# Mutating a helical minibinder against a LAGLIDADG protein

The target is a homing endonuclease LAGLIDADG domain-containing protein from Actinomycetota, or possibly one domain of it.

Target sequence: MARRAGRLHVAGAMLYWAEGDKGSRNSARLTNSDPDLLVMFVRFLRTYFELPNEKLRVTCNLFADHLDRQVEIEQFWLDLLELPRTCLCKSSVNVYSKYSQKKRRNKLPYGTTRVGVNSTQVVQSIYGSIQEYGGFERPDWLD

Starting binder, 68 residues: SMREAIKEEIAVLKAIHANMEKQYDDFVDYLENDGDPEDEEFIEIANEMKASADATQKVIDALEALLQ

Predicted starting complex, target first:
Amino acid sequence: MARRAGRLHVAGAMLYWAEGDKGSRNSARLTNSDPDLLVMFVRFLRTYFELPNEKLRVTCNLFADHLDRQVEIEQFWLDLLELPRTCLCKSSVNVYSKYSQKKRRNKLPYGTTRVGVNSTQVVQSIYGSIQEYGGFERPDWLD
Amino acid sequence: SMREAIKEEIAVLKAIHANMEKQYDDFVDYLENDGDPEDEEFIEIANEMKASADATQKVIDALEALLQ
């Protein structure tokens, strides 16, 4: 096996160790606003687990400043990750408070997005890889 | 070389960490200054972002230790 293929596996495992949700044994989930990072995570999943698209779920988390572009933002993520709209979960929206000046901030231009897969086998493999590459043991992750 | 591979991973993780710190700052700015700061779902997202930034730094530290 080529060392470059092994590098993607190490990179994906280290990304999940840093950024992934470690609270679940049956779902691997990563939340981020960086398009490149989510592309890499999905490529990691596709390359090493041969997941069909219908196993992936995308959830957008948006603020009121994003609402006039909600459909555009949702489609941006689906197109970027090459996923059908059936993978899109209902977006979470945090509305303006009564104290808001309602000024556009133009931050997080695509909101924050969670990508996940419900698979115990994927989670166990990722946790095993993290322990191997990180040089530590967490037996409670693999039960 | 293995040392070069580890240095490359550290550089990538440092960029990820800096980006996550900025994402966290921007998210909290929205939540506290425009949004509903009592929205428990978004508070939890902010906490996850903070925890992720801290965890990324720990991974960086662990890899740097391998170079010593």

The binder has two helices joined by a loop. They lie across a long site that runs from the target's N-terminal helix, over the strands around its Phe63 and Asn94, to a basic loop carrying its Arg105, Lys107 and Leu108. Nothing here is measured in a lab: every structure and outcome is a computed prediction. Each round mutates the parent sequence, meaning the best design so far.

## Round 1: D26R+A55S

Binder Asp26 forms a salt bridge with target Lys107 and rests against Leu108, while binder Ala55 grazes target Trp17 and Ala18. The variant is predicted to underperform the parent sequence. No reliable complex emerges, but replacing an acid with arginine beside a lysine plausibly turns attraction into repulsion.

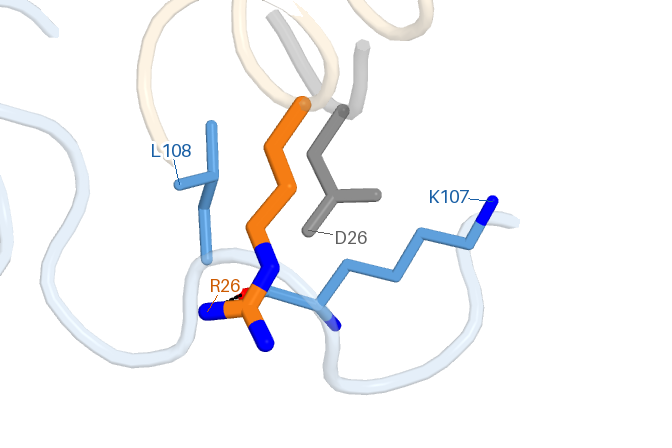
D26R beside target Lys107 and Leu108, with the old side chain gray, the new one orange and target residues blue. In every panel, a dashed line is a polar contact in that particular model; the description keeps to bonds found in a majority of the models.

## Round 2: E9M

Binder Glu9 only brushes target Ala11. E9M yields a looser binder in the prediction. Met9 lies against target Met14 and Tyr133, while binder Ile16 trades target Leu37 for Leu15. With more gained than lost, the contacts don't explain the decline.

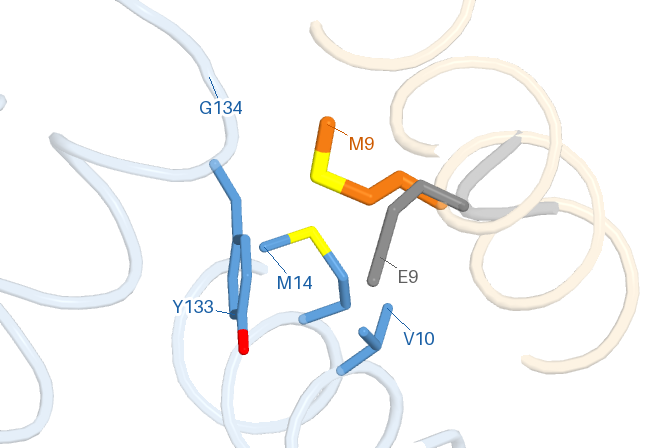
E9M with target Val10, Met14 and Tyr133, the old binder laid onto the new pose.

## Round 3: F27Y

Binder Phe27 sits against target Phe63 and Leu108. The computed verdict is that binding worsens. The variant cannot be placed with confidence; perhaps this greasy patch offers the added hydroxyl no hydrogen-bond partner.

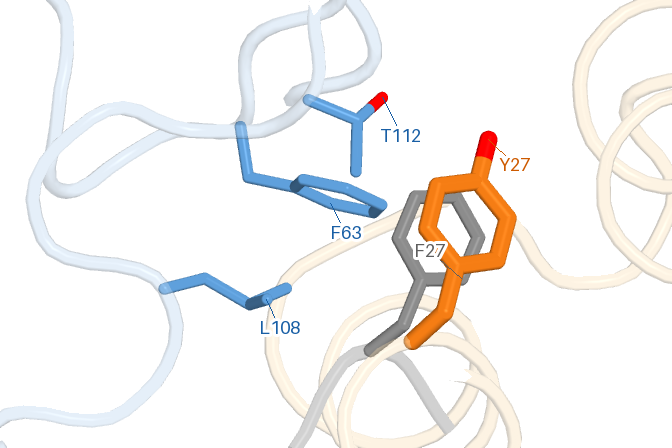
F27Y with target Phe63, Leu108 and Thr112.

## Round 4: A5P+D34E+E41D

Binder Ala5 has no steady contact. Binder Asp34 touches target Tyr96 and hydrogen-bonds to Ser97 and Ser100, and binder Glu41 bonds to target Ser92. Predicted binding deteriorates sharply, leaving no dependable pose. Proline may disrupt helix 1, and the resized acids may miss their partners, but these effects can't be separated.

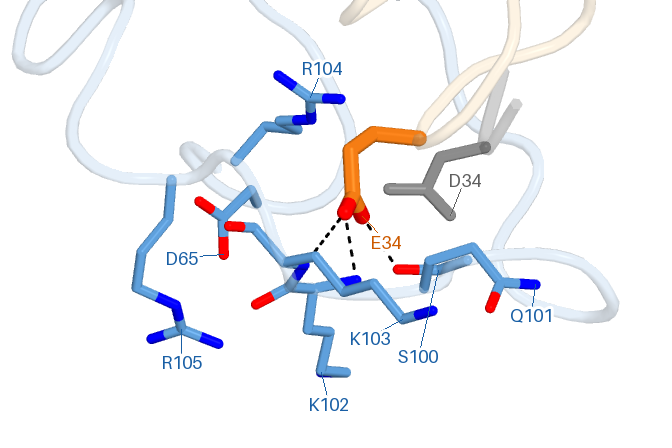
D34E with target Asp65 and the loop from Ser100 to Arg105.

## Round 5: D34G

Binder Asp34, which holds the end of helix 1 against target Tyr96, Ser97 and Ser100, now changes alone. The modelled binder underperforms the parent sequence. Gly34 merely skims that loop and the hydrogen bonds disappear, probably because glycine removes the side chain and loosens the backbone.

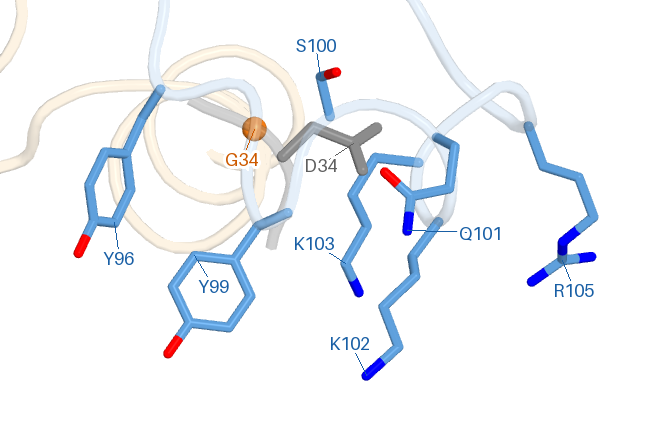
D34G with target Tyr96, Tyr99, Ser100 and Lys103.

## Round 6: M20L

Binder Met20 leans on target Glu19. M20L yields a binder predicted to be about equivalent to the parent sequence, which stays in place. Leu20 keeps the same contact, suggesting that either medium-sized hydrophobic side chain serves.

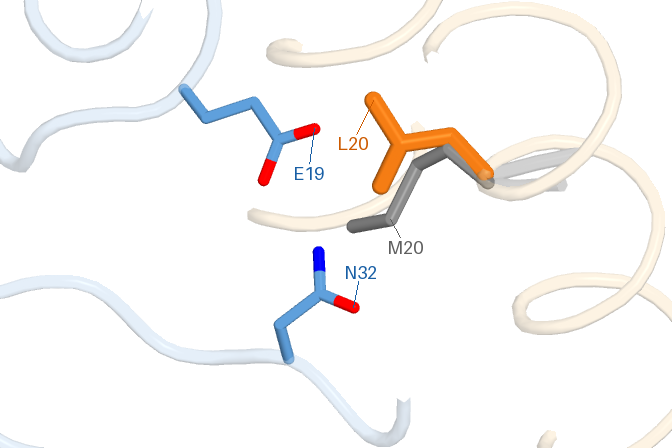
M20L with target Glu19 and Asn32.

## Round 7: E9R+N33K+E48S

Binder Glu9 lightly touches target Ala11, binder Asn33 grazes target Ser100 and Arg105, and binder Glu48 pairs with target Arg114. The verdict on predicted binding: worsened. The pose is uncertain, but losing a salt bridge while adding positive charge near a basic surface is a reasonable explanation.

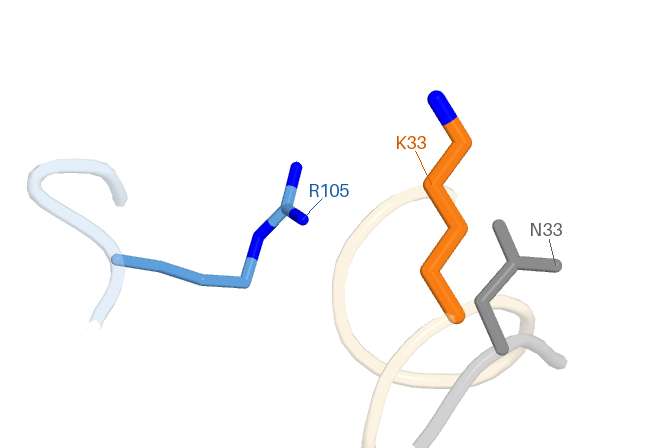
N33K beside target Arg105.

## Round 8: D26L+V59F

Binder Asp26 pairs with target Lys107 and touches Leu108; binder Val59, in helix 2, contacts target Trp17. Binding is expected to improve, and this variant becomes the parent sequence.

Leu26 gives up the salt bridge but keeps both neighbors, and Phe59 reaches target Val10, Met14 and Tyr133. The pose shifts: binder Asn19 gains a hydrogen bond to target Asp34, while binder Gln23 loses those to target Asn32 and the Ser33 backbone. Burying more hydrophobic surface may be the benefit, though neither mutation is tested alone.

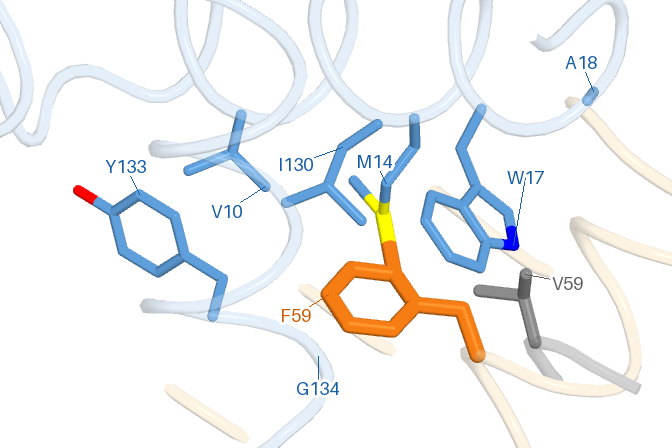
V59F with target Val10, Met14, Trp17 and Tyr133.

## Round 9: M2R+E8R+F42L

Binder Met2 hardly reaches target Leu142, and binder Glu8 forms a salt bridge with target Arg7. Binder Phe42 nestles against two target strands, Asn61 to Phe63 and Ser92 to Asn94. The variant falls far below the parent sequence in the prediction. It has no trustworthy placement, and both the charge reversal and the lost ring are suspects.

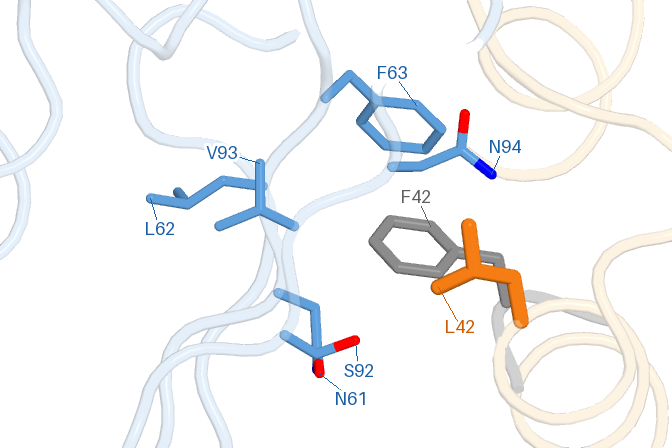
F42L with target Asn61 to Phe63 and Ser92 to Asn94.

## Round 10: F27Y+D36E

Binder Phe27 now touches target Phe63 and Thr112, and Asp36 in the binder's loop makes a backbone hydrogen bond to target Asn94. The pair yields a much looser predicted binder, with no settled pose. F27Y was already unfavorable alone; the larger drop could reflect D36E or the changed parent sequence.

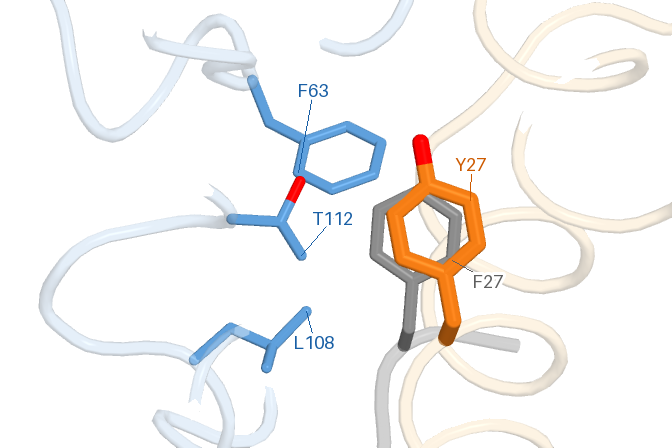
F27Y among target Phe63, Leu108 and Thr112.

## Round 11: L13V+Y30K

Binder Leu13 contacts target Met14. Binder Tyr30 lies against target Phe63, His66 and Leu108 and hydrogen-bonds to Asp65. Computed binding holds about steady, and the parent sequence is retained.

Val13 loses steady contact, but Lys30 forms a salt bridge with target Asp65, bonds to the Lys107 backbone and still touches Phe63 and Leu108. Lysine's long nonpolar stem and hydrogen-donating tip apparently cover much of tyrosine's role.

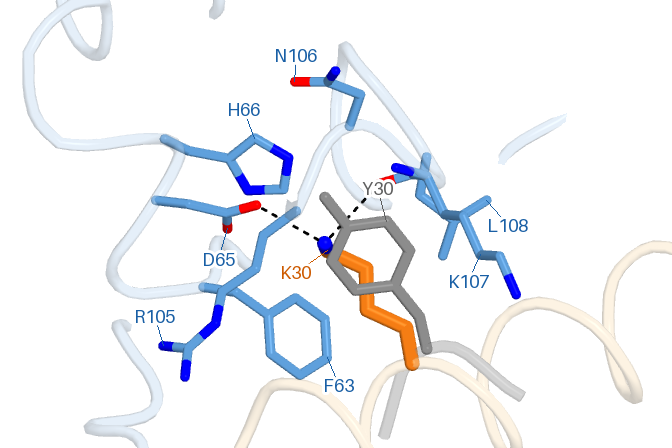
Y30K with target Phe63, Asp65, Lys107 and Leu108.

## Round 12: N19S

Binder Asn19 presses against target Asp34 and hydrogen-bonds to it. Binding is predicted to improve, so N19S is carried forward. Ser19 keeps the hydrogen bond with less bulk, which may ease the fit. Elsewhere, binder Glu48 is no longer close to the like charge of target Glu19, although binder Asp29 loses its salt bridge to target Arg105.

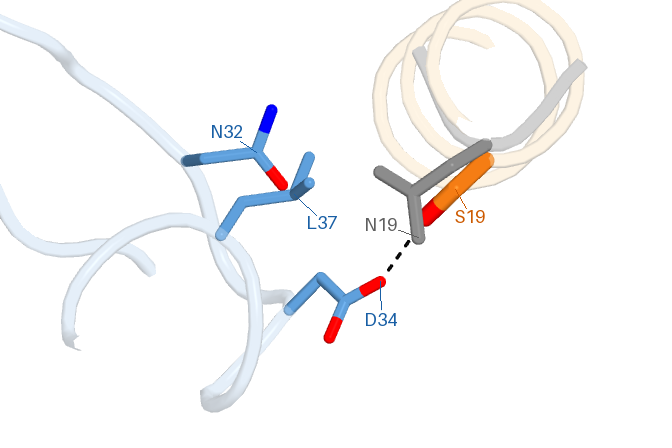
N19S with target Asn32, Asp34 and Leu37.

## Round 13: F42L

Binder Phe42 still spans the target strands bearing Phe63 and Asn94. With this single mutation, the modelled binder badly underperforms the parent sequence. No convincing complex forms, suggesting that leucine cannot replace the broad, flat ring. This mutation could be enough to account for round 9.

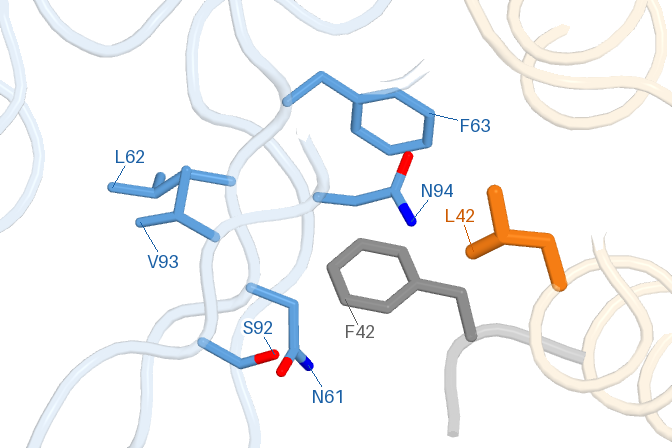
F42L beside target Asn61, Phe63, Ser92 and Asn94.

## Round 14: L26F

Binder Leu26 rests on target Lys107 and Leu108. L26F is predicted to yield a far looser binder. Phe26 contacts target Phe63 and Leu108 in a shifted pose. Binder Gln23 regains its earlier hydrogen bonds, but binder Ser19 and Ile16 lose their hold on target Asp34 and Leu37, respectively. The ring may be too bulky for the previous seating of helix 1.

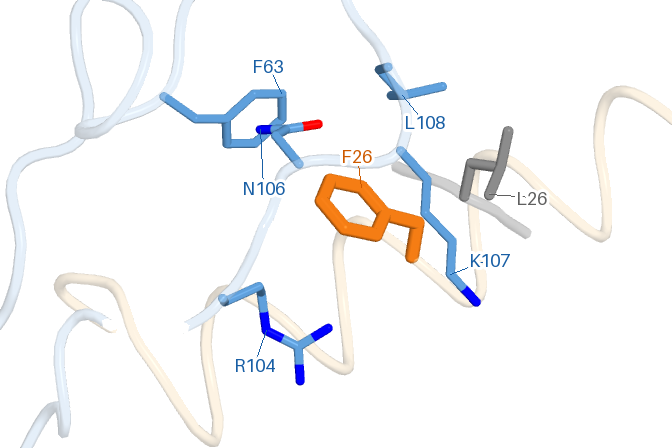
L26F with target Phe63, Lys107 and Leu108.

## Round 15: A5S+A15E+D39N

Binder Ala5 and Ala15 have no steady contacts, while Asp39 in the binder's loop hydrogen-bonds to target Asn94. The computed verdict is improved binding, and all three mutations join the parent sequence.

Ser5 and Glu15 stay off the interface, and Asn39 touches target Asn94 without the hydrogen bond. Binder Glu9 gains a bond to the target His9 backbone, and binder Tyr30 trades target Asp65 for the Leu108 backbone. The benefit may be indirect; the contacts single out no mutation.

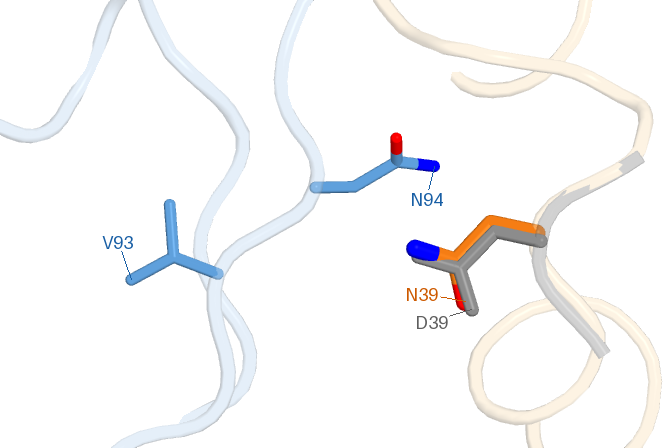
D39N with target Val93 and Asn94.

## Round 16: Y30L+F42G+L63M

Binder Tyr30 hydrogen-bonds to the target backbone from Arg105 to Leu108, binder Phe42 covers the two strands, and binder Leu63 has no steady contact. Expected binding deteriorates greatly, and the pose is unresolved. Given round 13, removing the Phe42 ring probably suffices, and Leu30 also lacks a hydrogen-bonding tip.

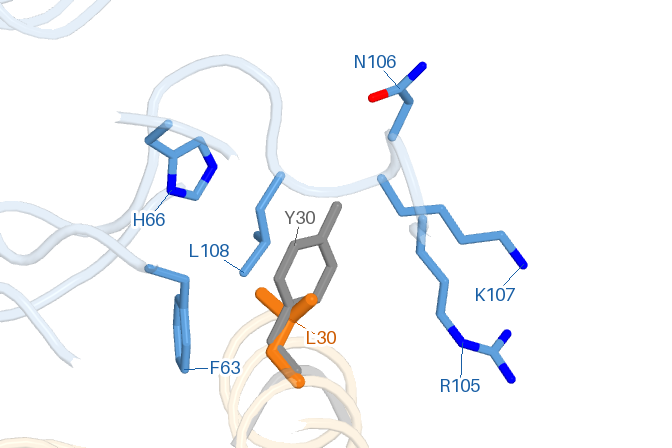
Y30L with target Phe63, His66 and Arg105 to Leu108, the variant laid onto the earlier pose.

## Round 17: A55R+F59P

Binder Ala55 now touches target Tyr16, and binder Phe59 lies over target Gly12, Ala13 and Tyr16. The variant is predicted to trail the parent sequence by a wide margin. In a shifted pose, Arg55 approaches the like charge of target Lys22, and Pro59 touches target Trp17. Repulsion, the lost ring and a proline within helix 2 could all contribute.

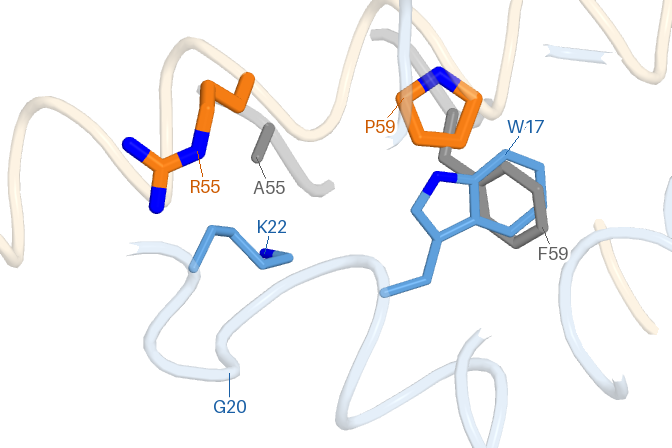
A55R+F59P with target Trp17, Gly20 and Lys22, the old binder laid onto the new pose.

## Round 18: L13E+Y30F+E41Q

Binder Leu13 grazes target Ala13, binder Tyr30 bonds to the backbone of the target's basic loop, and binder Glu41 bonds to target Ser92. These mutations yield a much weaker binder in the model, with no reliable placement. Losing the tyrosine hydroxyl is a plausible cause, but so are the charge changes at the other two positions.

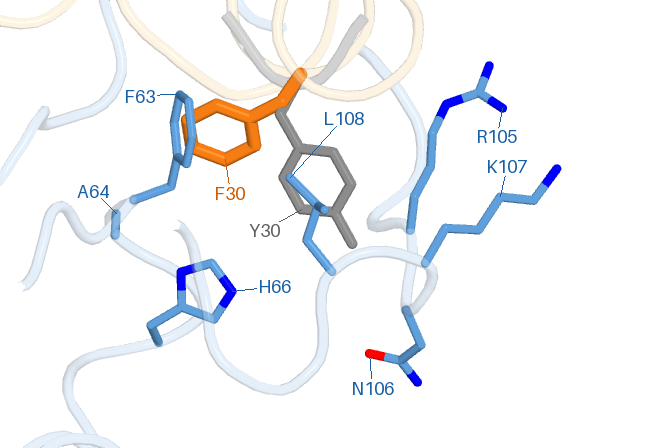
Y30F with target Phe63, His66 and Arg105 to Leu108, the variant laid onto the earlier pose.

## The resulting design

The best design comes from round 15 and carries A5S+A15E+N19S+D26L+D39N+V59F. Its predicted binding is far better than the starting binder's.

Final sequence: SMRESIKEEIAVLKEIHASMEKQYDLFVDYLENDGDPENEEFIEIANEMKASADATQKFIDALEALLQ

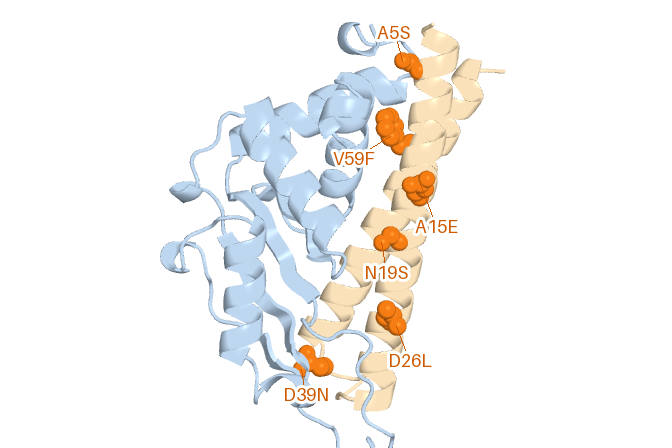
The whole final complex, with the target pale blue, the binder pale orange and side chains that differ from the start as orange spheres.

## What this target wants from a binder

The predictions favor phenylalanine at binder position 42, across the target strands, and at 27, against target Phe63. Position 30 appears to suit a nonpolar body with a hydrogen-donating tip for the target's basic loop: tyrosine, or possibly lysine. Serine is preferred to asparagine at 19, facing target Asp34. Binder Leu26 and Phe59 are favored as a pair, and position 20 accepts methionine or leucine in the starting design.

The best model also keeps binder Glu41 bonded to target Ser92, binder Glu48 paired with target Arg29 and Arg114, and binder Asp29 paired with target Arg105, though none is tested alone.

In the binder, the predictions argue against leucine at 42, tyrosine at 27, phenylalanine at 26, glycine at 34 and methionine at 9. Less certainly, because they appear only in combinations, they also disfavor prolines within the helices and positive charges at 26, 33 and 55, near the target's lysines and arginines.